The starting design was a nanobody modelled against a mostly helical face of its target, a DUF488 family protein from the Terrabacteria group.

Target sequence: MHEITIGRIWDTSPSPLVFRVLVDRLWPRGIAKVRAPWDEWIKDAAPSTELRQWYGHNPERFPVFRDRYWQELTAREHQEPLNQLVRRAETQPLMLLTATKETEWSHLPILRDFLREIGHDHRN

Starting nanobody: QLQLVESGGGLVQAGGSLRLSCTASGSVSIMGWFRQGPGKEREFVAYIGRSGLTTYYADSVKGRFTISRDNAKNTLYLQMNSLKSEDTAVYYCAALVYRGYITQVWGKGTRVTVSS

In silico complex, binder last:
Amino acid sequence: MHEITIGRIWDTSPSPLVFRVLVDRLWPRGIAKVRAPWDEWIKDAAPSTELRQWYGHNPERFPVFRDRYWQELTAREHQEPLNQLVRRAETQPLMLLTATKETEWSHLPILRDFLREIGHDHRN
Amino acid sequence: QLQLVESGGGLVQAGGSLRLSCTASGSVSIMGWFRQGPGKEREFVAYIGRSGLTTYYADSVKGRFTISRDNAKNTLYLQMNSLKSEDTAVYYCAALVYRGYITQVWGKGTRVTVSS
């Protein structure tokens, strides 16, 4: 599986060497589709609205947020969006994107770690 | 198809310990434990990554339960210490596997009863 990196939509630009995916539930305000710096939008891999609102990007809540988001990622309704992400990472380097100001306290480090665990190279 | 078989459930007094096992019929990526108490919905207990180094726990079990795995035996473990009556539940083994598509598999469960 290729490298998986994370970033903000404002700090990246198009590249044929990296497949970029926005993983936010809502389309970022002020970005027209033709100017979007990502190749695909997979909103259904993002945290539920309820979890996102509860978390409020409060670092003190991050350990609980991490465990709850991991639990959401294991649910059946998230398997198809996760399949899309793993397949992309198998063919080329993948960059996960968010509009959130601080990526370190976002859902992206958690999703990146989850994808690395599930897509670990299996012989045959 | 991949099968998961739990074992190790039983009756134990509060404050006691119990070790659950789950043997998979083949290689698996992410494994975990869920539980369903009387009259309650199934809830997350713990997950462990393929390497055994990444673990995640529900708040209600942190510090008391330890998840681990032995990949040579395709076996998942849950060491449960300082058991409380609220830990009484049917415990289910679960696995996520990727073979071109993510599949989730569940065991049949093993019953744990904690008496006060």

All structures and effects on binding described here were computed, not measured. Residues are numbered sequentially along each chain, without an antibody numbering scheme.

The binder's Ile30, Leu96, Tyr98 and Ile102 gathered around target Ile118 and its nonpolar neighbours Leu82, Val86 and Phe114. Alongside, binder Phe44, Tyr47 and Tyr56 lay against the helix bearing target Trp70. Polar links included a salt bridge from binder Lys62 to target Asp67 and a backbone hydrogen bond from binder Arg50 to target Glu117.

Under the first mutation, isoleucine 102 to asparagine, predicted binding was far worse. The isoleucine had rested against target Gln79, Leu82, Asn83 and Ile118. The candidate could not be placed reliably, so its contacts were unknown, but a polar amide plausibly suited this greasy patch poorly. The starting design remained the incumbent, the best design so far and the parent of the next candidate.

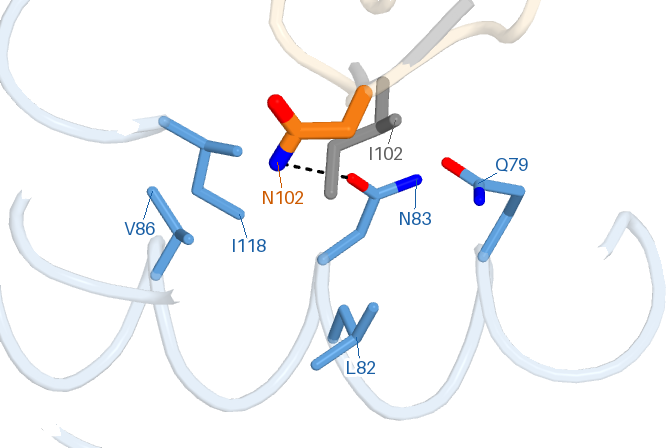
Isoleucine 102 to asparagine near target Leu82, Asn83 and Ile118, with the old side chain gray, the new one orange and target residues blue. Each close-up shows one of several predicted models, with close polar atoms joined by dashes; only those that persist from model to model count as bonds in the text.

Tyrosine 47 to leucine seemed to leave computed affinity about where it was, and was not kept. Leucine still touched target Thr74 but gave up the hydrogen bond to it and the contact with target Trp70. A new hydrogen bond from binder Tyr56 to that tryptophan may have compensated.

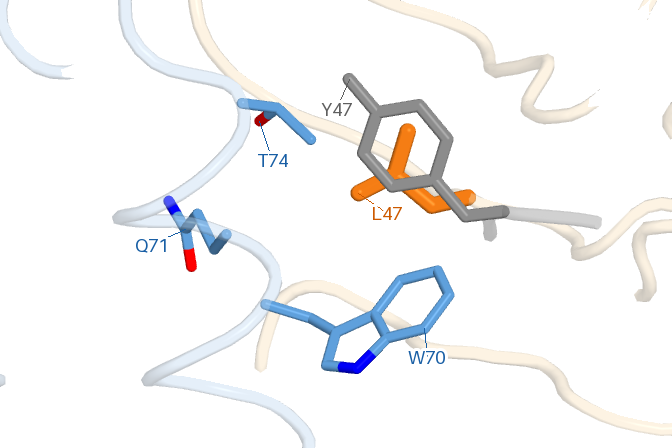
Tyrosine 47 to leucine beside target Trp70, Gln71 and Thr74.

The serine 29 to asparagine candidate was expected to bind more tightly than the incumbent, and replaced it. Serine had only grazed target Glu117 and Ile118. The longer asparagine lay against the glutamate and hydrogen-bonded to its backbone, which probably accounted for the gain.

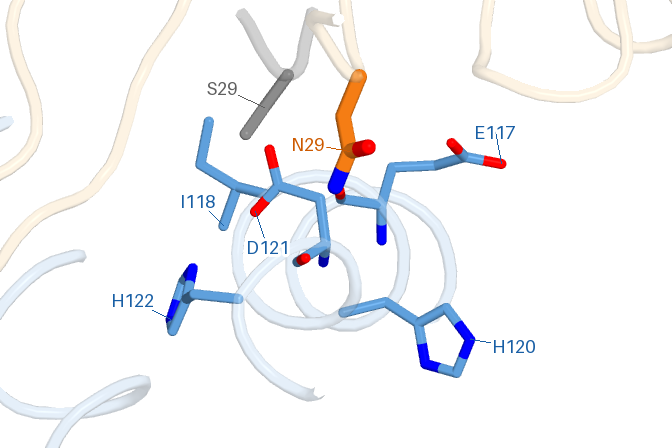
Serine 29 to asparagine near target Glu117, Ile118 and His120.

Tyrosine 56 to glutamine amounted to a predicted downgrade and was dropped. The ring had spanned target Arg66, Asp67 and Trp70, whereas glutamine reached only the tryptophan. Binder Asn29 also lost its hydrogen bond to the target backbone, and new contacts from binder Asn29, Ser51 and Thr54 apparently did not repay these losses.

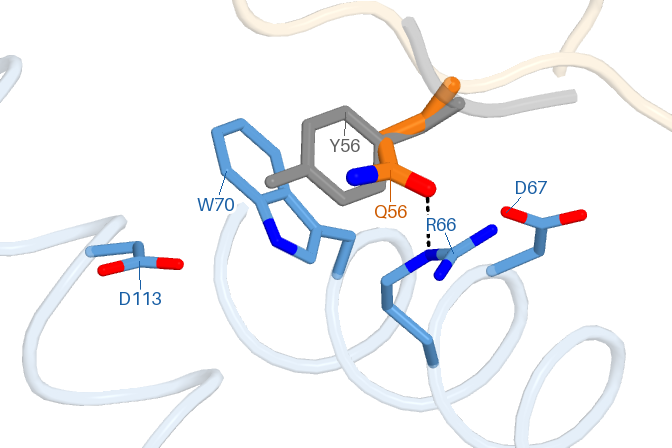
Tyrosine 56 to glutamine beside target Arg66, Asp67 and Trp70.

Carrying asparagine 29 to arginine, the nanobody was modelled as a weaker binder than the incumbent. Arginine hydrogen-bonded to target His120 in place of the Glu117 backbone, and the backbone of binder Gly100 lost its bond to target Arg87. The compact amide seemed the better fit, and it stayed.

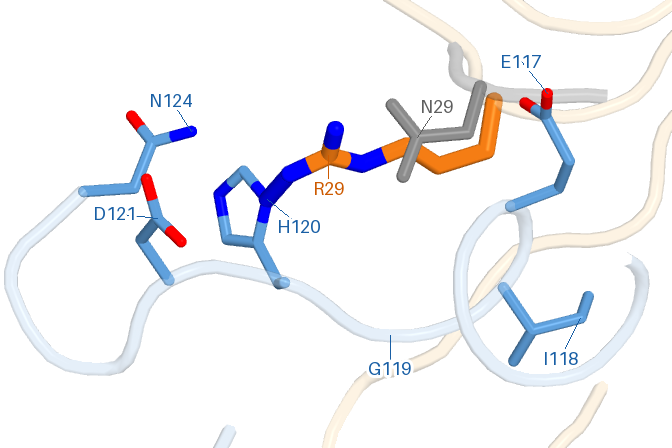
Asparagine 29 to arginine near target Glu117, His120 and Asp121.

The computed effect of valine 97 to leucine on binding was about neutral. Both side chains merely brushed target Ile118, so the extra carbon found little to do, and valine was retained.

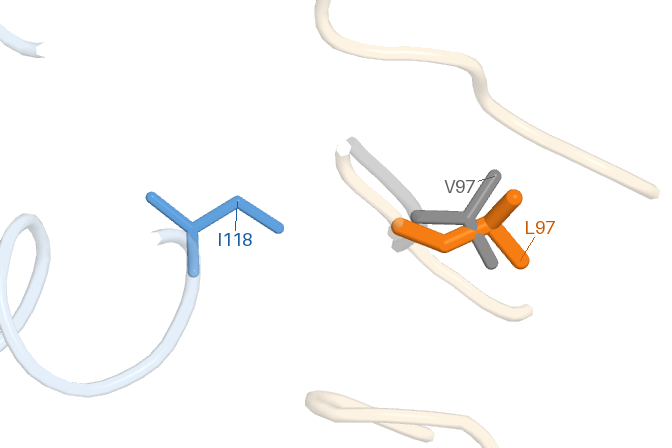
Valine 97 to leucine beside target Ile118.

Under valine 97 to isoleucine, predicted binding was essentially unaffected, and the incumbent stood. Isoleucine kept valine's branching next to the backbone while adding length, yet it too remained at the fringe of target Ile118.

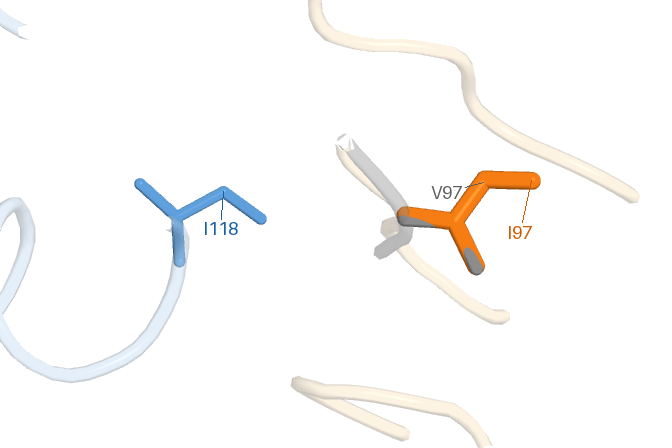
Valine 97 to isoleucine beside target Ile118.

Asparagine 29 to isoleucine appeared to leave modelled affinity far lower, and was rejected. No dependable arrangement of the complex emerged. An isoleucine side chain cannot hydrogen-bond to the backbone of target Glu117, but serine had lacked that bond too, so a branched, nonpolar group may have carried a penalty of its own.

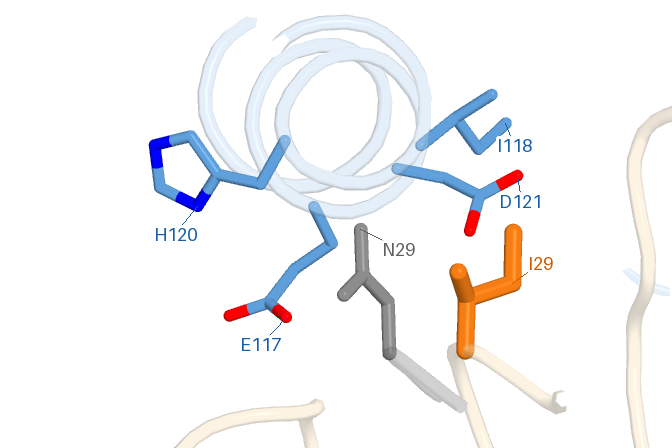
Asparagine 29 to isoleucine near target Glu117, Ile118 and His120.

The isoleucine 30 to asparagine candidate was expected to bind far more weakly than the incumbent, and was set aside. Isoleucine had nestled among target Trp70, Phe114, Glu117 and Ile118, bridging two helices. The candidate's placement was too uncertain to interpret, but burying an amide there would probably strip it of water without adequate hydrogen bonds in return.

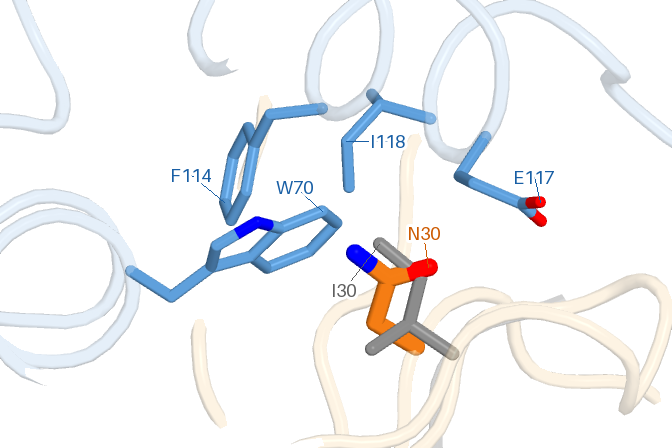
Isoleucine 30 to asparagine among target Trp70, Phe114, Glu117 and Ile118.

Tyrosine 98 to leucine counted as a downgrade to predicted binding, so tyrosine stayed. Leucine preserved contact with target Val86 and Ile118 and added His120, but neither touched nor hydrogen-bonded to target Glu90. The site seemed to favor a broad ring with a hydrogen-bond donor over hydrocarbon alone.

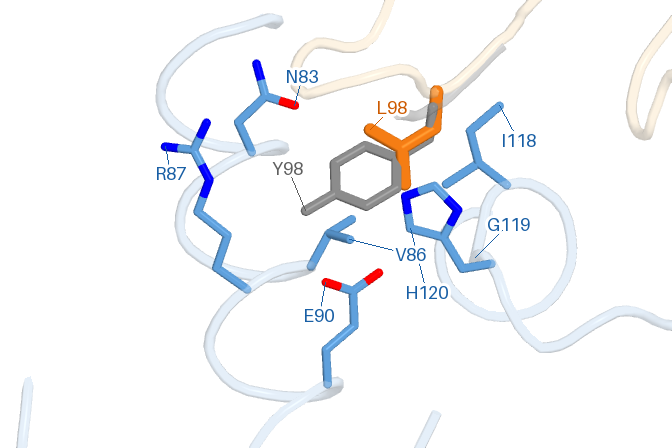
Tyrosine 98 to leucine near target Val86, Glu90, Ile118 and His120.

With arginine 50 to lysine, the nanobody was predicted to bind much as the incumbent did, and arginine was kept. Contact with target His120 disappeared, while the hydrogen bond to target Glu117 survived. That bond came from the binder's backbone, which may explain the tolerance.

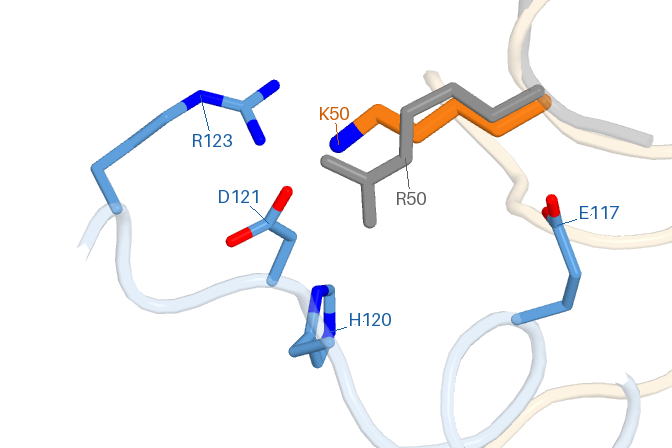
Arginine 50 to lysine near target Glu117 and His120.

The effect of valine 97 to methionine on modelled binding was roughly neutral, leaving the incumbent in place. Even this long, flexible side chain only skimmed target Ile118. The backbone bond from binder Gly100 to target Arg87 was lost without evident cost.

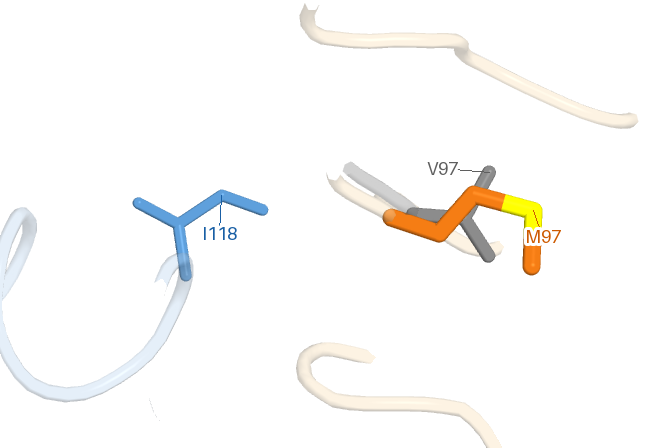
Valine 97 to methionine beside target Ile118.

Under tyrosine 98 to tryptophan, predicted binding was better, and the mutation joined Asn29 in the incumbent. Tryptophan kept the contacts with target Val86, Glu90 and Ile118, including the hydrogen bond to the glutamate, and extended onto target Asn83 and Arg87. Its wider ring system apparently outweighed the loss of packing between binder Ile102 and target Asn83.

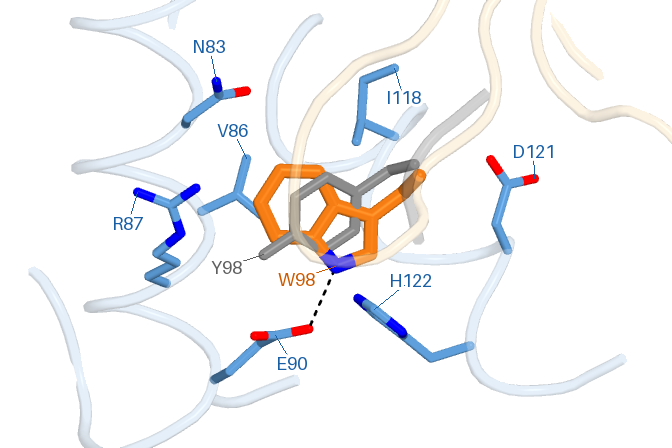
Tyrosine 98 to tryptophan among target Asn83, Val86, Arg87, Glu90 and Ile118.

Glycine 49 to leucine seemed to leave computed affinity higher, and was carried forward as well. Glycine had scarcely reached target Glu117, while leucine pressed against both that residue and target Trp70, probably filling a gap. The surroundings adjusted too: binder Phe44 met target Trp70, binder Ile102 met target Phe114, and the backbone of binder Tyr57 bonded to target Asp67, although binder Leu96 left target Ile118.

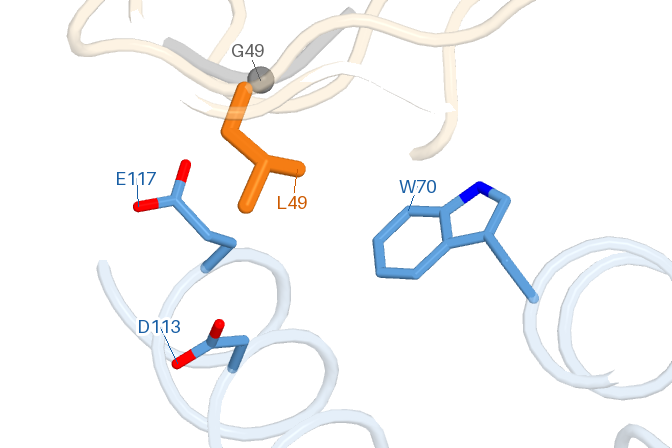
Glycine 49 to leucine near target Trp70, Asp113 and Glu117.

The arginine 50 to tyrosine candidate was expected to bind about as tightly as the incumbent, and was not adopted. The ring added contact with target His122, and the backbone bond to target Glu117 persisted. As with lysine, the main chain seemed to matter more than the side chain.

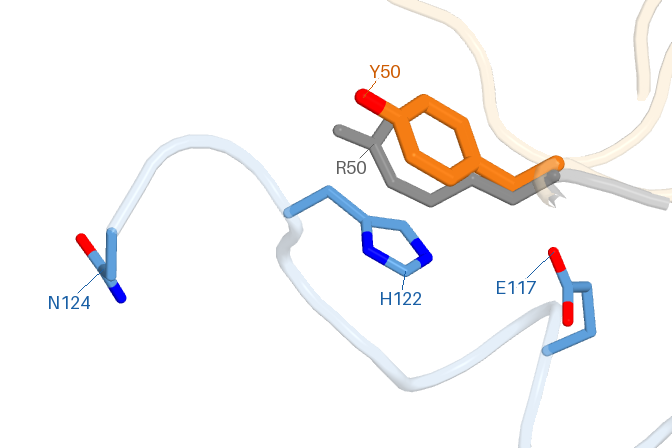
Arginine 50 to tyrosine near target Glu117, His122 and Asn124.

Leucine 49 to threonine was a downgrade to modelled binding, so leucine remained. The shorter, more polar threonine still touched target Glu117, but neither it nor binder Phe44 reached target Trp70. Contacts regained by binder Arg50, Tyr56 and Leu96 did not make up the difference, suggesting that covering the tryptophan was much of leucine's value.

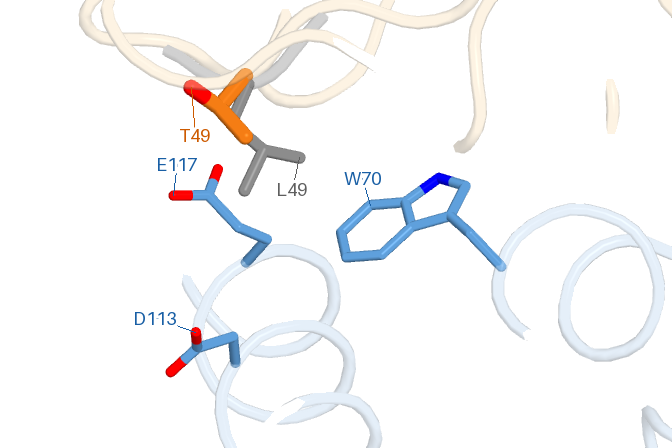
Leucine 49 to threonine near target Trp70, Asp113 and Glu117.

Carrying tyrosine 56 to valine, the nanobody was predicted to be a far weaker binder than the incumbent, and the mutation was discarded. Valine touched target Asp67 and Trp70 but lost Arg66. Binder Phe44 and Tyr47 also came away from target Trp70, and binder Arg50 lost its backbone bond to target Glu117, so the ring may have helped seat this whole side of the nanobody.

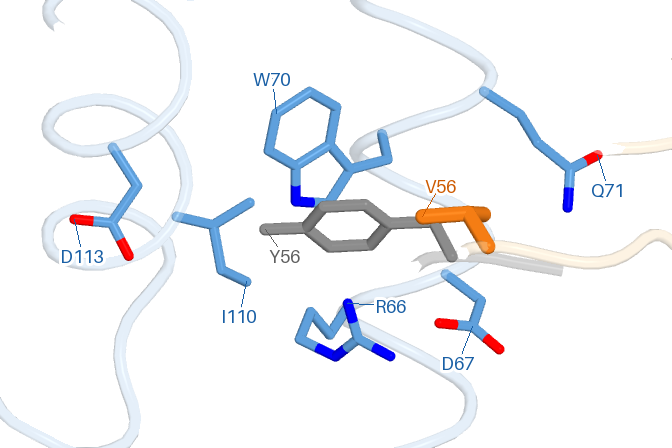
Tyrosine 56 to valine beside target Arg66, Asp67 and Trp70.

The best design of the series combined serine 29 to asparagine, glycine 49 to leucine and tyrosine 98 to tryptophan. Its predicted binding was far better than that of the start, and its interface was modelled with confidence.

Final nanobody: QLQLVESGGGLVQAGGSLRLSCTASGSVNIMGWFRQGPGKEREFVAYILRSGLTTYYADSVKGRFTISRDNAKNTLYLQMNSLKSEDTAVYYCAALVWRGYITQVWGKGTRVTVSS

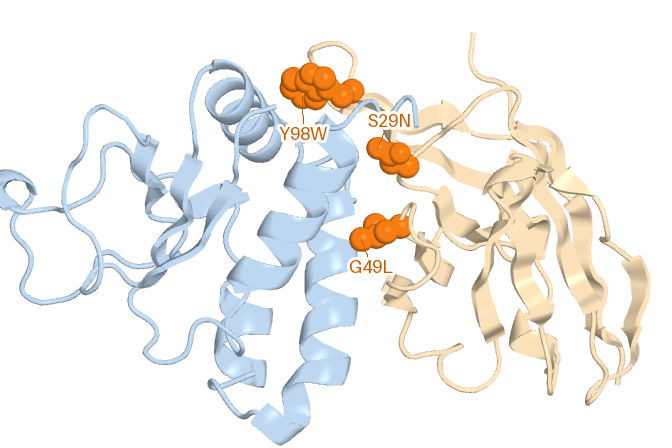
The whole final complex, with the target pale blue, the binder pale orange and the side chains that differ from the start as orange spheres.

Against this target, the predictions favored a binder that covered the nonpolar surface around target Trp70, Phe114 and Ile118 and placed hydrogen bonds at its rim. On the binder, that meant isoleucine at positions 30 and 102, leucine at 49 to reach target Trp70, and tyrosine at 56 to span target Arg66 and Trp70. Position 98 did best with a large aromatic able to donate a hydrogen bond to target Glu90, and position 29 with a short amide bonded to the backbone of target Glu117. Binder positions 47, 50 and 97 tolerated the substitutions tried but gained nothing clear from them. The changes to avoid, by these predictions, were a polar amide at 30 or 102, a smaller side chain at 49, loss of the ring at 56 or 98, and a long charged or branched nonpolar residue at 29.